A lysine in a loop of the target stood out at this site, its backbone hydrogen-bonded to the starting nanobody's CDR3. The target was an HTH cro/C1-type domain-containing protein from Bdellovibrionota, possibly just one domain of it.

Target sequence: MKQDAKYDKKLKEFGMRVRSIREAKGWTLEQTEDYGWSNWQHLQKIESGKNVTLATIFKICEVFKIDPQTLFKD

Starting nanobody: QVQLQESGGGLVQAGGSLRLSCAVSGSSLSSANFGWYRQAPGKQREFVASILIDGKINYRDSVKGRFTISRDNAKNTVYLQMNSLKPEDTAVYYCNALYRRSGSPYGGRLYWGQGTQVTVSS

The predicted pose of the binder on its target:
């Protein structure tokens, strides 16, 4: 069952926020692996709107050193 | 509380110049990375320029040599000097700031301004 389809707009908005945070750090996708991200291709998919687990949200916050609310509000 | 307010947008002829300002309240400039973004109608918001805490500056390739990001800590303001403007630079321009929060394991927050319209006529 593809729950992702009914939340597609929200997933894309989340992905765009992740991208903006990475850009605010001044990091390329590939450079994120120097700061603790494990697979830049996974991050690219997240930035494009791939659904994530809660554990992945926590990892994003740890790697990018941000408060979780930044991922959900402009 | 950190707030960002852009100003300096307007209508300008192609080849002209504008300077955008991003006035910051609630914190100093020295605690954040700053960026400028733009969004044209029907397009995704796109990166334009950034100035990091350590002074590193990045530009989108299409604006290199024409745009200059800078900051004035005394005025608590970040600037985007835009020269040699082209119709494709027409967009709403937003500034943002990513603040470091000392002692927090989750880091800082990303703040956005409300945007200022830049229109470049041919």
């Amino acid at each position: 069952m593809k729950q992702d389809a009914k939340y597609d707009k929200k997933l894309k908005e989340f992905g765009m926020r992740v991208r903006s945070i990475r850009e605010a750090k001044g990091w390329t996708l590939e450079q994120t692996e120097d700061y603790g991200w494990s697979n830049w291709q996974h991050l690219q998919k997240i930035e494009s709107g791939k659904n994530v687990t809660l554990a992945t949200i926590f990892k994003i916050c740890e790697v990018f050193k941000i408060d979780p609310q930044t991922l959900f509000k402009d | 509380q950190v707030q960002l307010q852009e100003s300096g947008g307007g209508l300008v002829q192609a080849g002209g110049s504008l300077r955008l300002s991003c006035a910051v309240s609630g914190s100093s400039l020295s605690s954040a990375n700053f960026g400028w973004y733009r969004q044209a109608p029907g397009k995704q918001r796109e990166f334009v320029a950034s100035i990091l805490i350590d002074g590193k500056i990045n530009y989108r390739d299409s604006v290199k040599g024409r745009f200059t990001i800078s900051r004035d800590n005394a005025k608590n303001t970040v600037y985007l000097q835009m020269n040699s403007l082209k119709p494709e630079d027409t967009a709403v321009y937003y500034c943002n700031a990513l603040y470091r929060r000392s002692g927090s394991p989750y880091g800082g927050r990303l703040y956005w301004g409300q945007g200022t319209q830049v229109t470049v006529s041919s």

None of these binders was made or assayed, so structures and outcomes alike are predictions. Numbering runs sequentially along each chain, not by an antibody scheme.

At the start, binder residues Tyr106 to Gly108 paired with the backbone of the target's Lys65 to Asp67 loop, and binder Arg109 formed a salt bridge with Asp67. The binder's Asn33, Tyr37, Phe47, Leu52, Leu98 and Leu110 covered the end of a target helix, from Ser20 through to Gly26. Each mutant was compared with the parent sequence, meaning the best design up to that point.

The first mutant had isoleucine in place of Leu29 and tyrosine in place of Gly108, and predicted affinity rose. Position 29 had no stable target contact before or after. Gly108 had offered only backbone hydrogen bonds, to target Lys65 and Asp67; the tyrosine kept the former and packed against target Lys25, Lys65 and Ile66. An aromatic ring suits the hydrocarbon stems of lysines, which may explain the gain, though neither mutation was tried alone. Both entered the parent sequence.

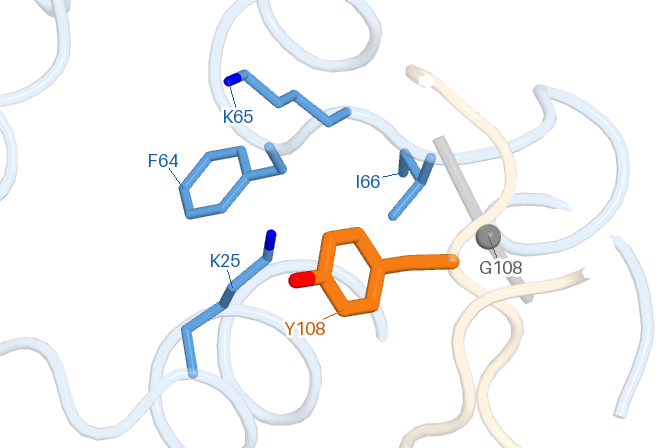
Tyrosine (orange) in place of Gly108 (gray), with target Lys25, Phe64, Lys65 and Ile66 in blue. Each close-up shows one of several predicted models, with close polar atoms joined by dashes; the text goes by what most predictions agree on, which may be fewer bonds.

Tyrosine in place of Arg101 left predicted affinity about level. The CDR3 arginine had no lasting contact, and the tyrosine only grazed target Asp67. Elsewhere, salt bridges to target Asp67 and Asp74 appeared while binder Tyr106 lost a backbone hydrogen bond, with no net benefit. The mutation was not kept.

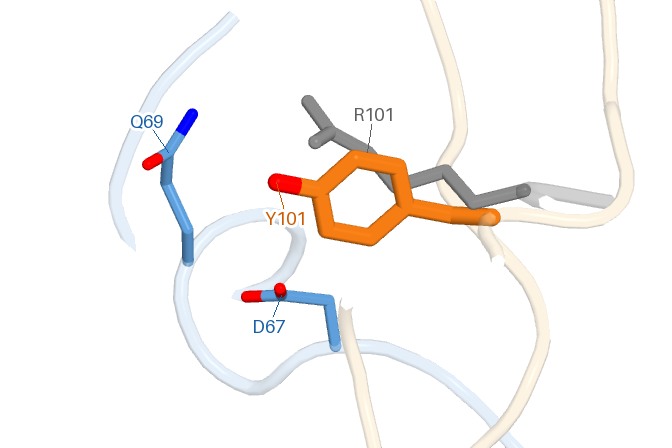
Tyrosine in place of Arg101, with target Asp67 and Gln69.

With tryptophan in place of Asn33, the nanobody was a far poorer predicted binder. This CDR1 asparagine had hydrogen-bonded to the backbone of target Ala24, and the mutant could not be placed reliably on the target. A bulky indole probably could not reproduce that close polar fit. Asn33 stayed.

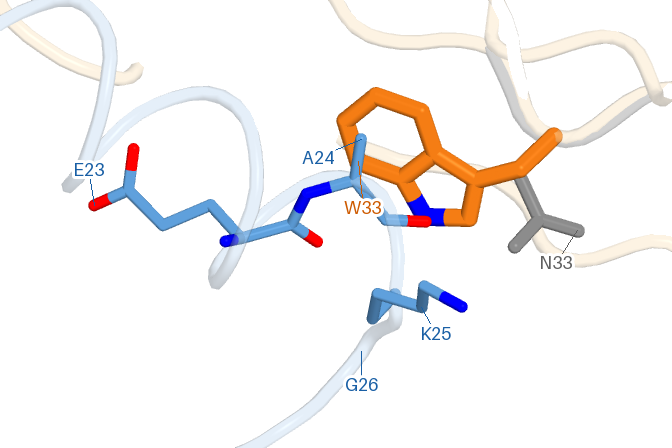
Tryptophan in place of Asn33, overlaid on the parent pose, with target Glu23 to Gly26.

Phenylalanine went in place of both Leu98 and Tyr106, and predicted affinity fell sharply. Leu98 had rested against target Ala24 and Lys25, while Tyr106 had packed against target Lys65 and paired with the Asp67 backbone. No dependable binding mode remained. A rigid ring at 98 may have crowded the helix, but the lost hydroxyl at 106 could not be excluded. Both were dropped.

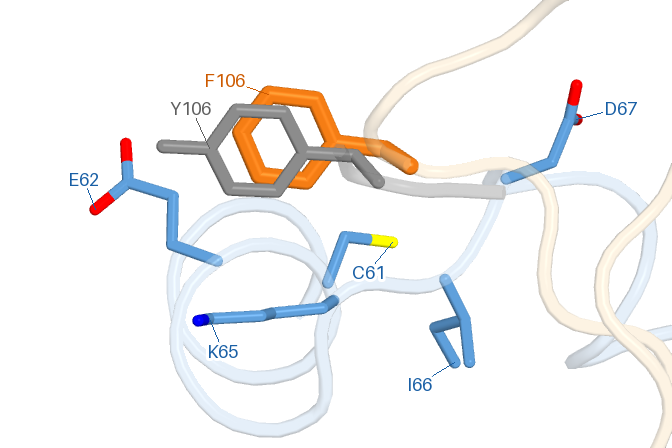
Phenylalanine in place of Tyr106, with target Cys61, Glu62 and Lys65 to Asp67.

Tyrosine in place of Gly107 with serine in place of Leu110 gave a much poorer predicted binder, which was set aside. Gly107 had only brushed target Lys65, whereas Leu110 had lain against target Ser20 and Ile21. The mutant's placement was uncertain. Serine may have given up nonpolar packing, or tyrosine may have restricted a loop that relied on glycine's flexibility.

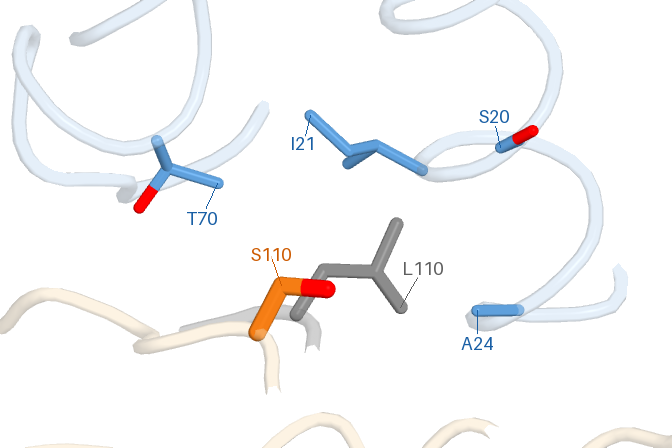
Serine in place of Leu110, with target Ser20, Ile21, Ala24 and Thr70.

The next mutant carried aspartate in place of Asn33 and serine in place of Lys56; its predicted affinity fell steeply. No credible complex emerged, and neither mutation was retained. Lys56, in CDR2, had scarcely reached target Gly26, so the Asn33 hydrogen bond to target Ala24 seemed the likelier loss, though this pair could not settle the matter.

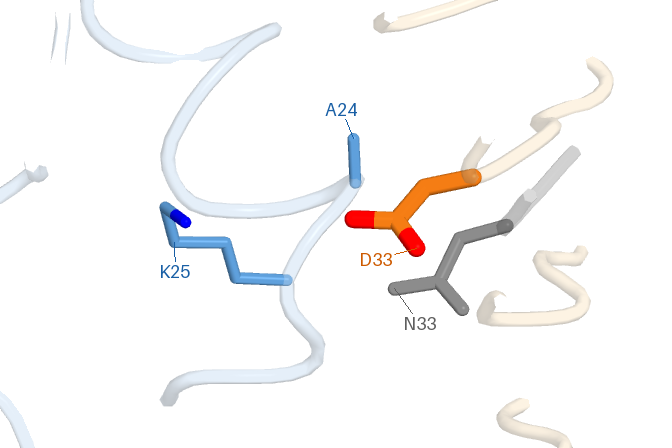
Aspartate in place of Asn33, with target Ala24 and Lys25.

With lysine in place of Arg100 and aspartate in place of Tyr106, predicted affinity hardly moved. Arg100 had held its positive charge near target Lys65, and the new lysine made no steady contact. Asp106 packed against target Lys65 and Ile66 but lacked the backbone bond to Asp67, and binder Tyr108 lost touch with Ile66. Reduced repulsion may have balanced those losses. The parent sequence stood.

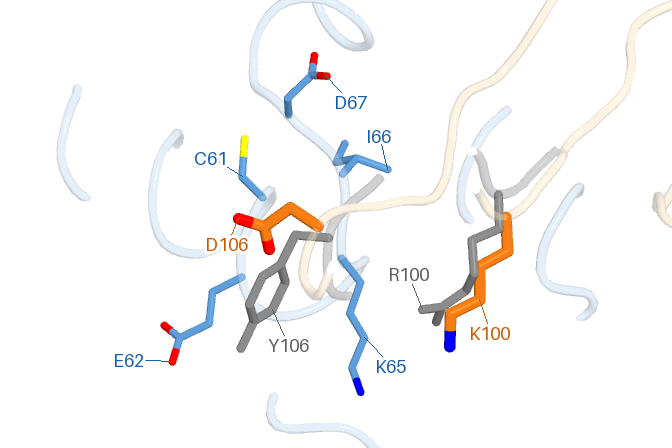
Aspartate in place of Tyr106 and lysine in place of Arg100, with target Cys61, Glu62 and Lys65 to Asp67.

Glycine in place of Tyr108, together with aspartate in place of Arg109, made a far poorer predicted binder with no trustworthy pose. Glycine removed the ring that had covered target Lys25, Lys65 and Ile66. Arg109 had only skimmed target Gln69, Thr70 and Asp74, but a carboxylate there might be repelled by Asp67 and Asp74. The starting design had docked with Gly108, which cast some suspicion on the aspartate. Neither was kept.

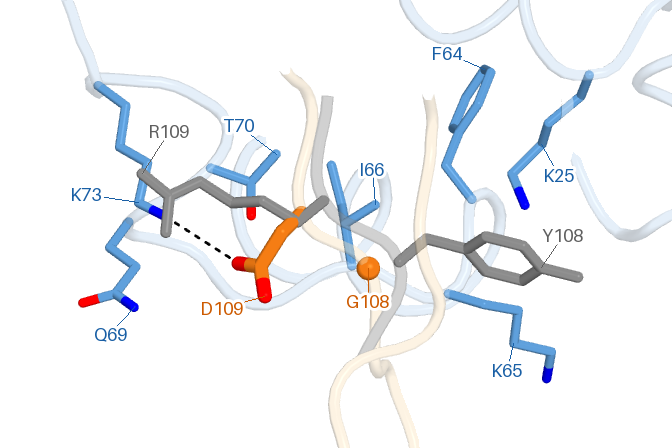
Glycine in place of Tyr108 and aspartate in place of Arg109, with target residues including Lys25, Lys65, Ile66 and Gln69.

Methionine in place of Leu98 was paired with glycine in place of Pro105, and predicted affinity fell a long way. Leu98 had packed against target Ala24 and Lys25, while Pro105 had hardly met target Lys65. The mutant found no convincing position and was discarded. Both mutations add flexibility, so either looser packing or a looser CDR3 could have been responsible.

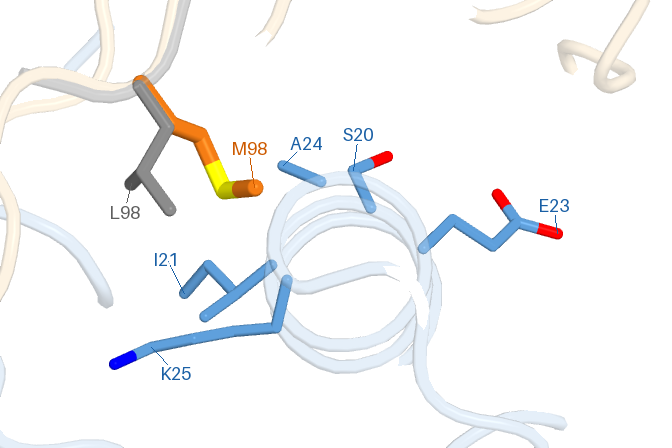
Methionine in place of Leu98, overlaid on the parent pose, with target Ser20, Ile21 and Glu23 to Lys25.

A mutant with aspartate in place of Asn96 and serine in place of Arg109 was a much poorer predicted binder and went no further. Asn96 had no stable contact and Arg109 only glancing ones, so the contacts did not explain why a reliable pose was lost. Both mutations made CDR3 more negative, possibly a handicap near target Asp67 and Asp74.

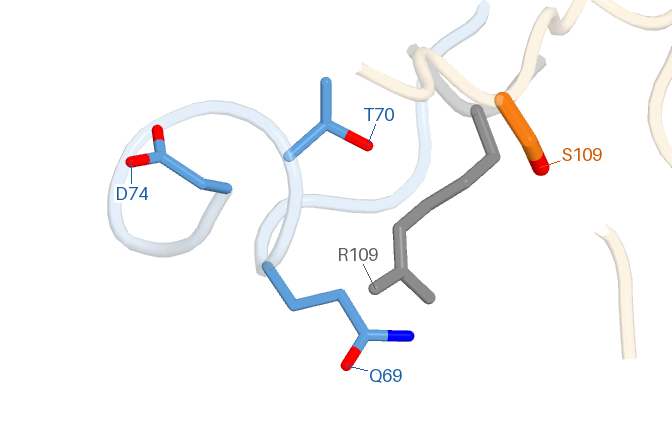
Serine in place of Arg109, overlaid on the parent pose, with target Gln69, Thr70 and Asp74.

Aspartate in place of Asn33 was then tried alone, and predicted affinity fell sharply. This mutation was thus enough to leave the complex ill-defined without any change at Lys56. Aspartate matches asparagine in size but lacks its amide donor, which suggested that the target's Ala24 backbone needed a compact hydrogen-bond donor. The parent sequence kept its asparagine.

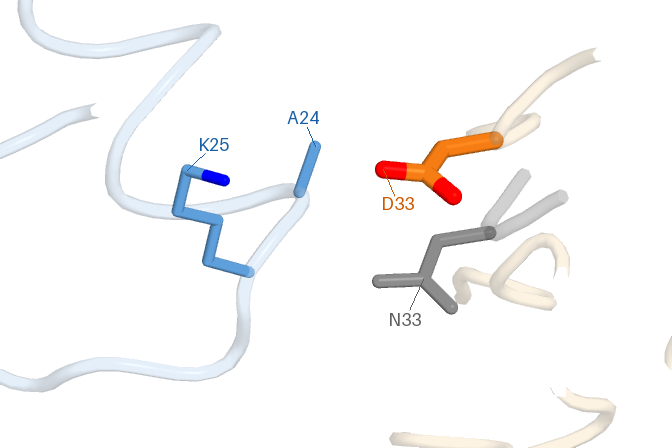
Aspartate in place of Asn33, beside target Ala24 and Lys25.

Tryptophan in place of Tyr108 plus valine in place of Leu110 produced a far poorer predicted binder, with no secure placement. The larger ring may have fitted badly among target Lys25, Lys65 and Ile66, or the shorter valine may have fallen short of target Ser20 and Ile21. The effects could not be separated, and both mutations were dropped.

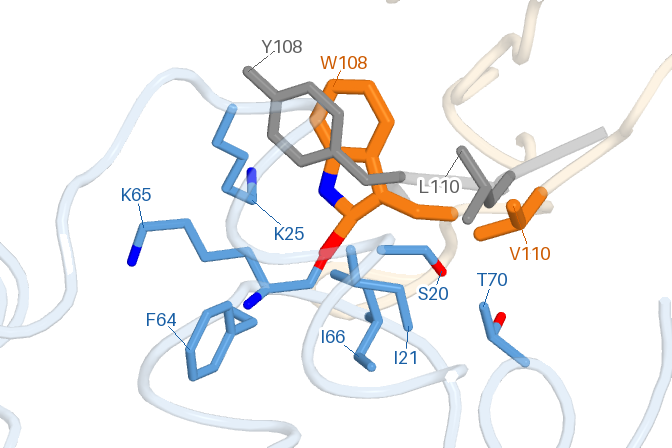
Tryptophan in place of Tyr108 and valine in place of Leu110, with target residues including Ser20, Ile21, Lys25 and Lys65.

With glutamate in place of Gly107 and leucine in place of Tyr108, predicted affinity fell heavily. The mutant could not be positioned with confidence, despite an acid introduced near target Lys65. Losing either the glycine's backbone freedom or the tyrosine's broad contact with the target lysines was a plausible cause. The parent sequence was unchanged.

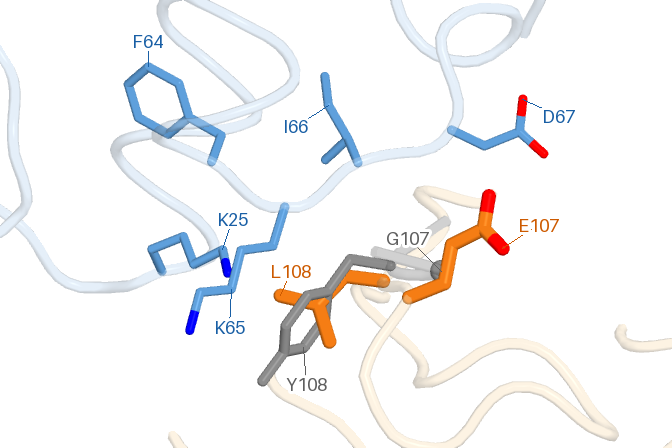
Leucine in place of Tyr108 and glutamate in place of Gly107, overlaid on the parent pose, with target Lys25 and Phe64 to Asp67.

Histidine in place of Leu110 made the nanobody a much poorer predicted binder. Leucine had nestled against target Ser20 and Ile21, and with a polar ring there no reliable complex formed. This single mutation pointed to a need for leucine's nonpolar bulk, consistent with the serine and valine mutants. Leu110 remained.

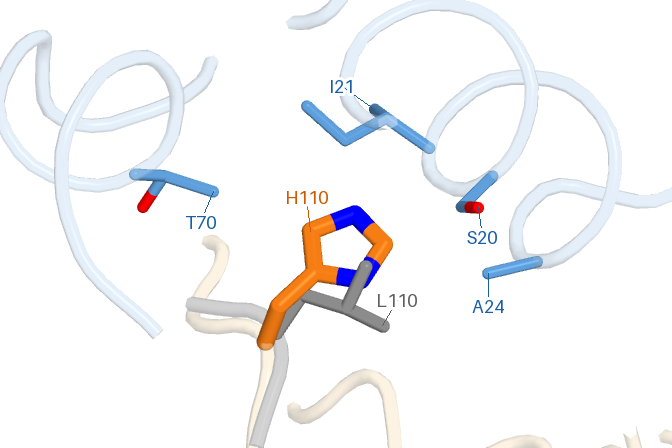
Histidine in place of Leu110, overlaid on the parent pose, with target Ser20, Ile21, Ala24 and Thr70.

Methionine went in place of Ala32, and predicted affinity rose. Neither CDR1 residue made steady contact with the target, so the effect was presumably indirect. Binder Arg109 gained packing against target Asp67 and a hydrogen bond to Gln69, and the backbone of binder Leu110 bonded to target Thr70. Meanwhile, binder Tyr106 lost its backbone bond to Asp67, and Tyr108 left target Lys25. Met32 joined the parent sequence.

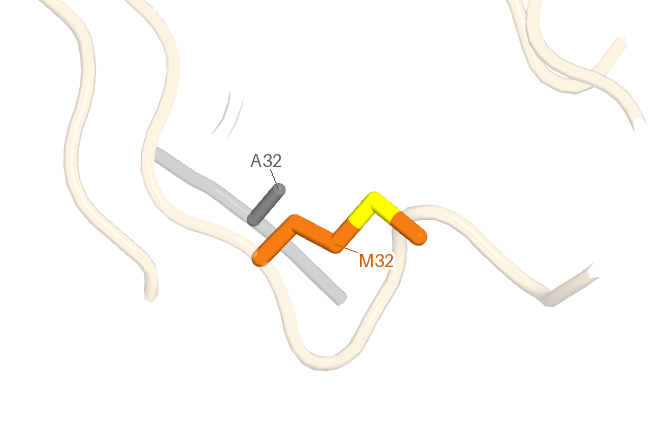
Methionine in place of Ala32, with no target residue near enough to draw.

Tyrosine in place of Leu52 with methionine in place of Tyr108 gave a comparable predicted binder. Position 52 lost its packing against target Lys25 and Gly26. Position 108 gave up its backbone bonds and packing along the target's Lys65 loop for a faint contact with Thr70. The nanobody shifted on the target, and the new arrangement may have compensated. Neither mutation was adopted.

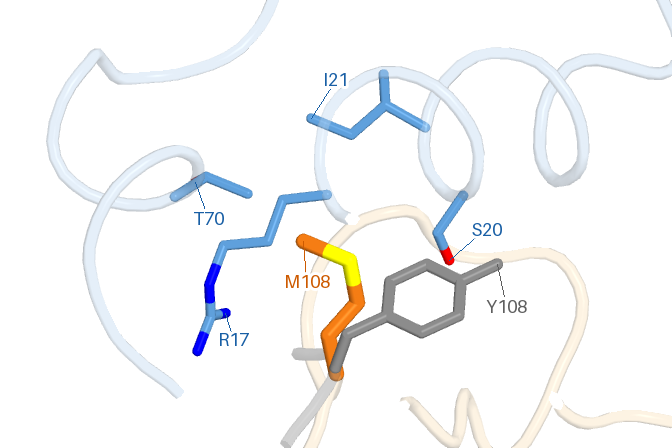
Methionine in place of Tyr108, with the parent overlaid on the new pose beside target Arg17, Ser20, Ile21 and Thr70.

Isoleucine went in place of both Pro105 and Arg109, and predicted affinity fell. Position 105 had no lasting contact either way. Ile109 still packed against target Asp67 but could not hydrogen-bond to Gln69, and binder Tyr108 regained target Lys25. Losing a polar, positive side chain beside an acid was a likely cost, although the proline may also have shaped the loop. Both were rejected.

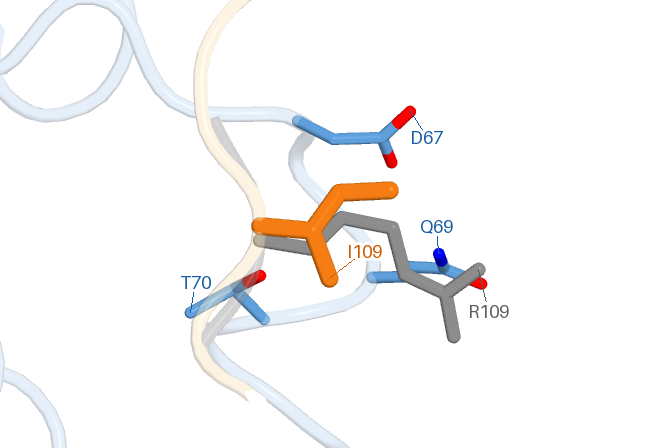
Isoleucine in place of Arg109, with target Asp67, Gln69 and Thr70.

A mutant with leucine in place of Phe34 and serine in place of Ile53 was a better predicted binder. Neither position, in CDR1 and CDR2 respectively, held a steady target contact before or after, so the contacts offered no explanation. Either mutation might have adjusted its neighbor at the interface, binder Asn33 or Leu52. Both were kept.

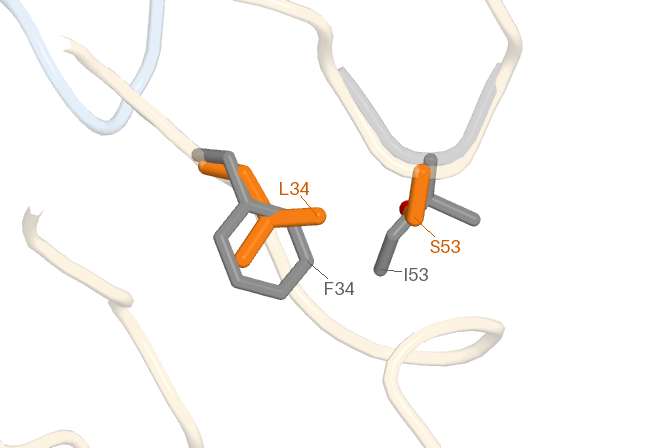
Leucine in place of Phe34 and serine in place of Ile53, with no target residue near enough to draw.

That mutant was the best design overall, combining Ile29, Met32, Leu34, Ser53 and Tyr108. It was a far better predicted binder than the starting nanobody, although its interface was modelled with only moderate confidence.

Final sequence: QVQLQESGGGLVQAGGSLRLSCAVSGSSISSMNLGWYRQAPGKQREFVASILSDGKINYRDSVKGRFTISRDNAKNTVYLQMNSLKPEDTAVYYCNALYRRSGSPYGYRLYWGQGTQVTVSS

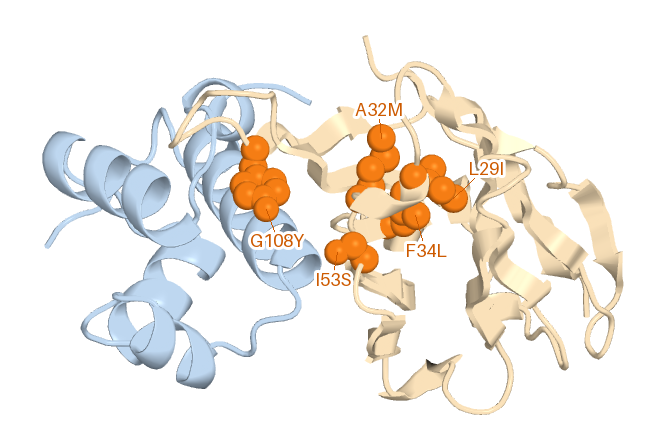
The final complex, with the target pale blue, the binder pale orange and side chains that differ from the start as orange spheres.

Along the target helix, the predictions favored a compact amide at binder position 33 for the Ala24 backbone, and leucine at 110 against Ser20 and Ile21. Leucine also appeared preferable at 98, against target Ala24 and Lys25, though it was only changed in pairs. Binder Leu52 and the unvaried framework residues Tyr37, Gln44, Arg45, Phe47 and Trp112 extended the footprint, with Arg45 forming a salt bridge to target Asp74.

Along the target's Lys65 loop, they favored backbone pairing, tyrosine at binder position 108, and arginine at 109 to reach target Asp67 and Gln69. That evidence came from paired mutations, and one shifted pose did about as well without the tyrosine. The clearest things to avoid were tryptophan or aspartate at 33 and histidine at 110; less certainly, so were smaller residues at 110, side chains at 107 and loss of the charge at 109. Positions just outside the interface were worth varying, since predicted affinity also rose through residues with no steady target contact.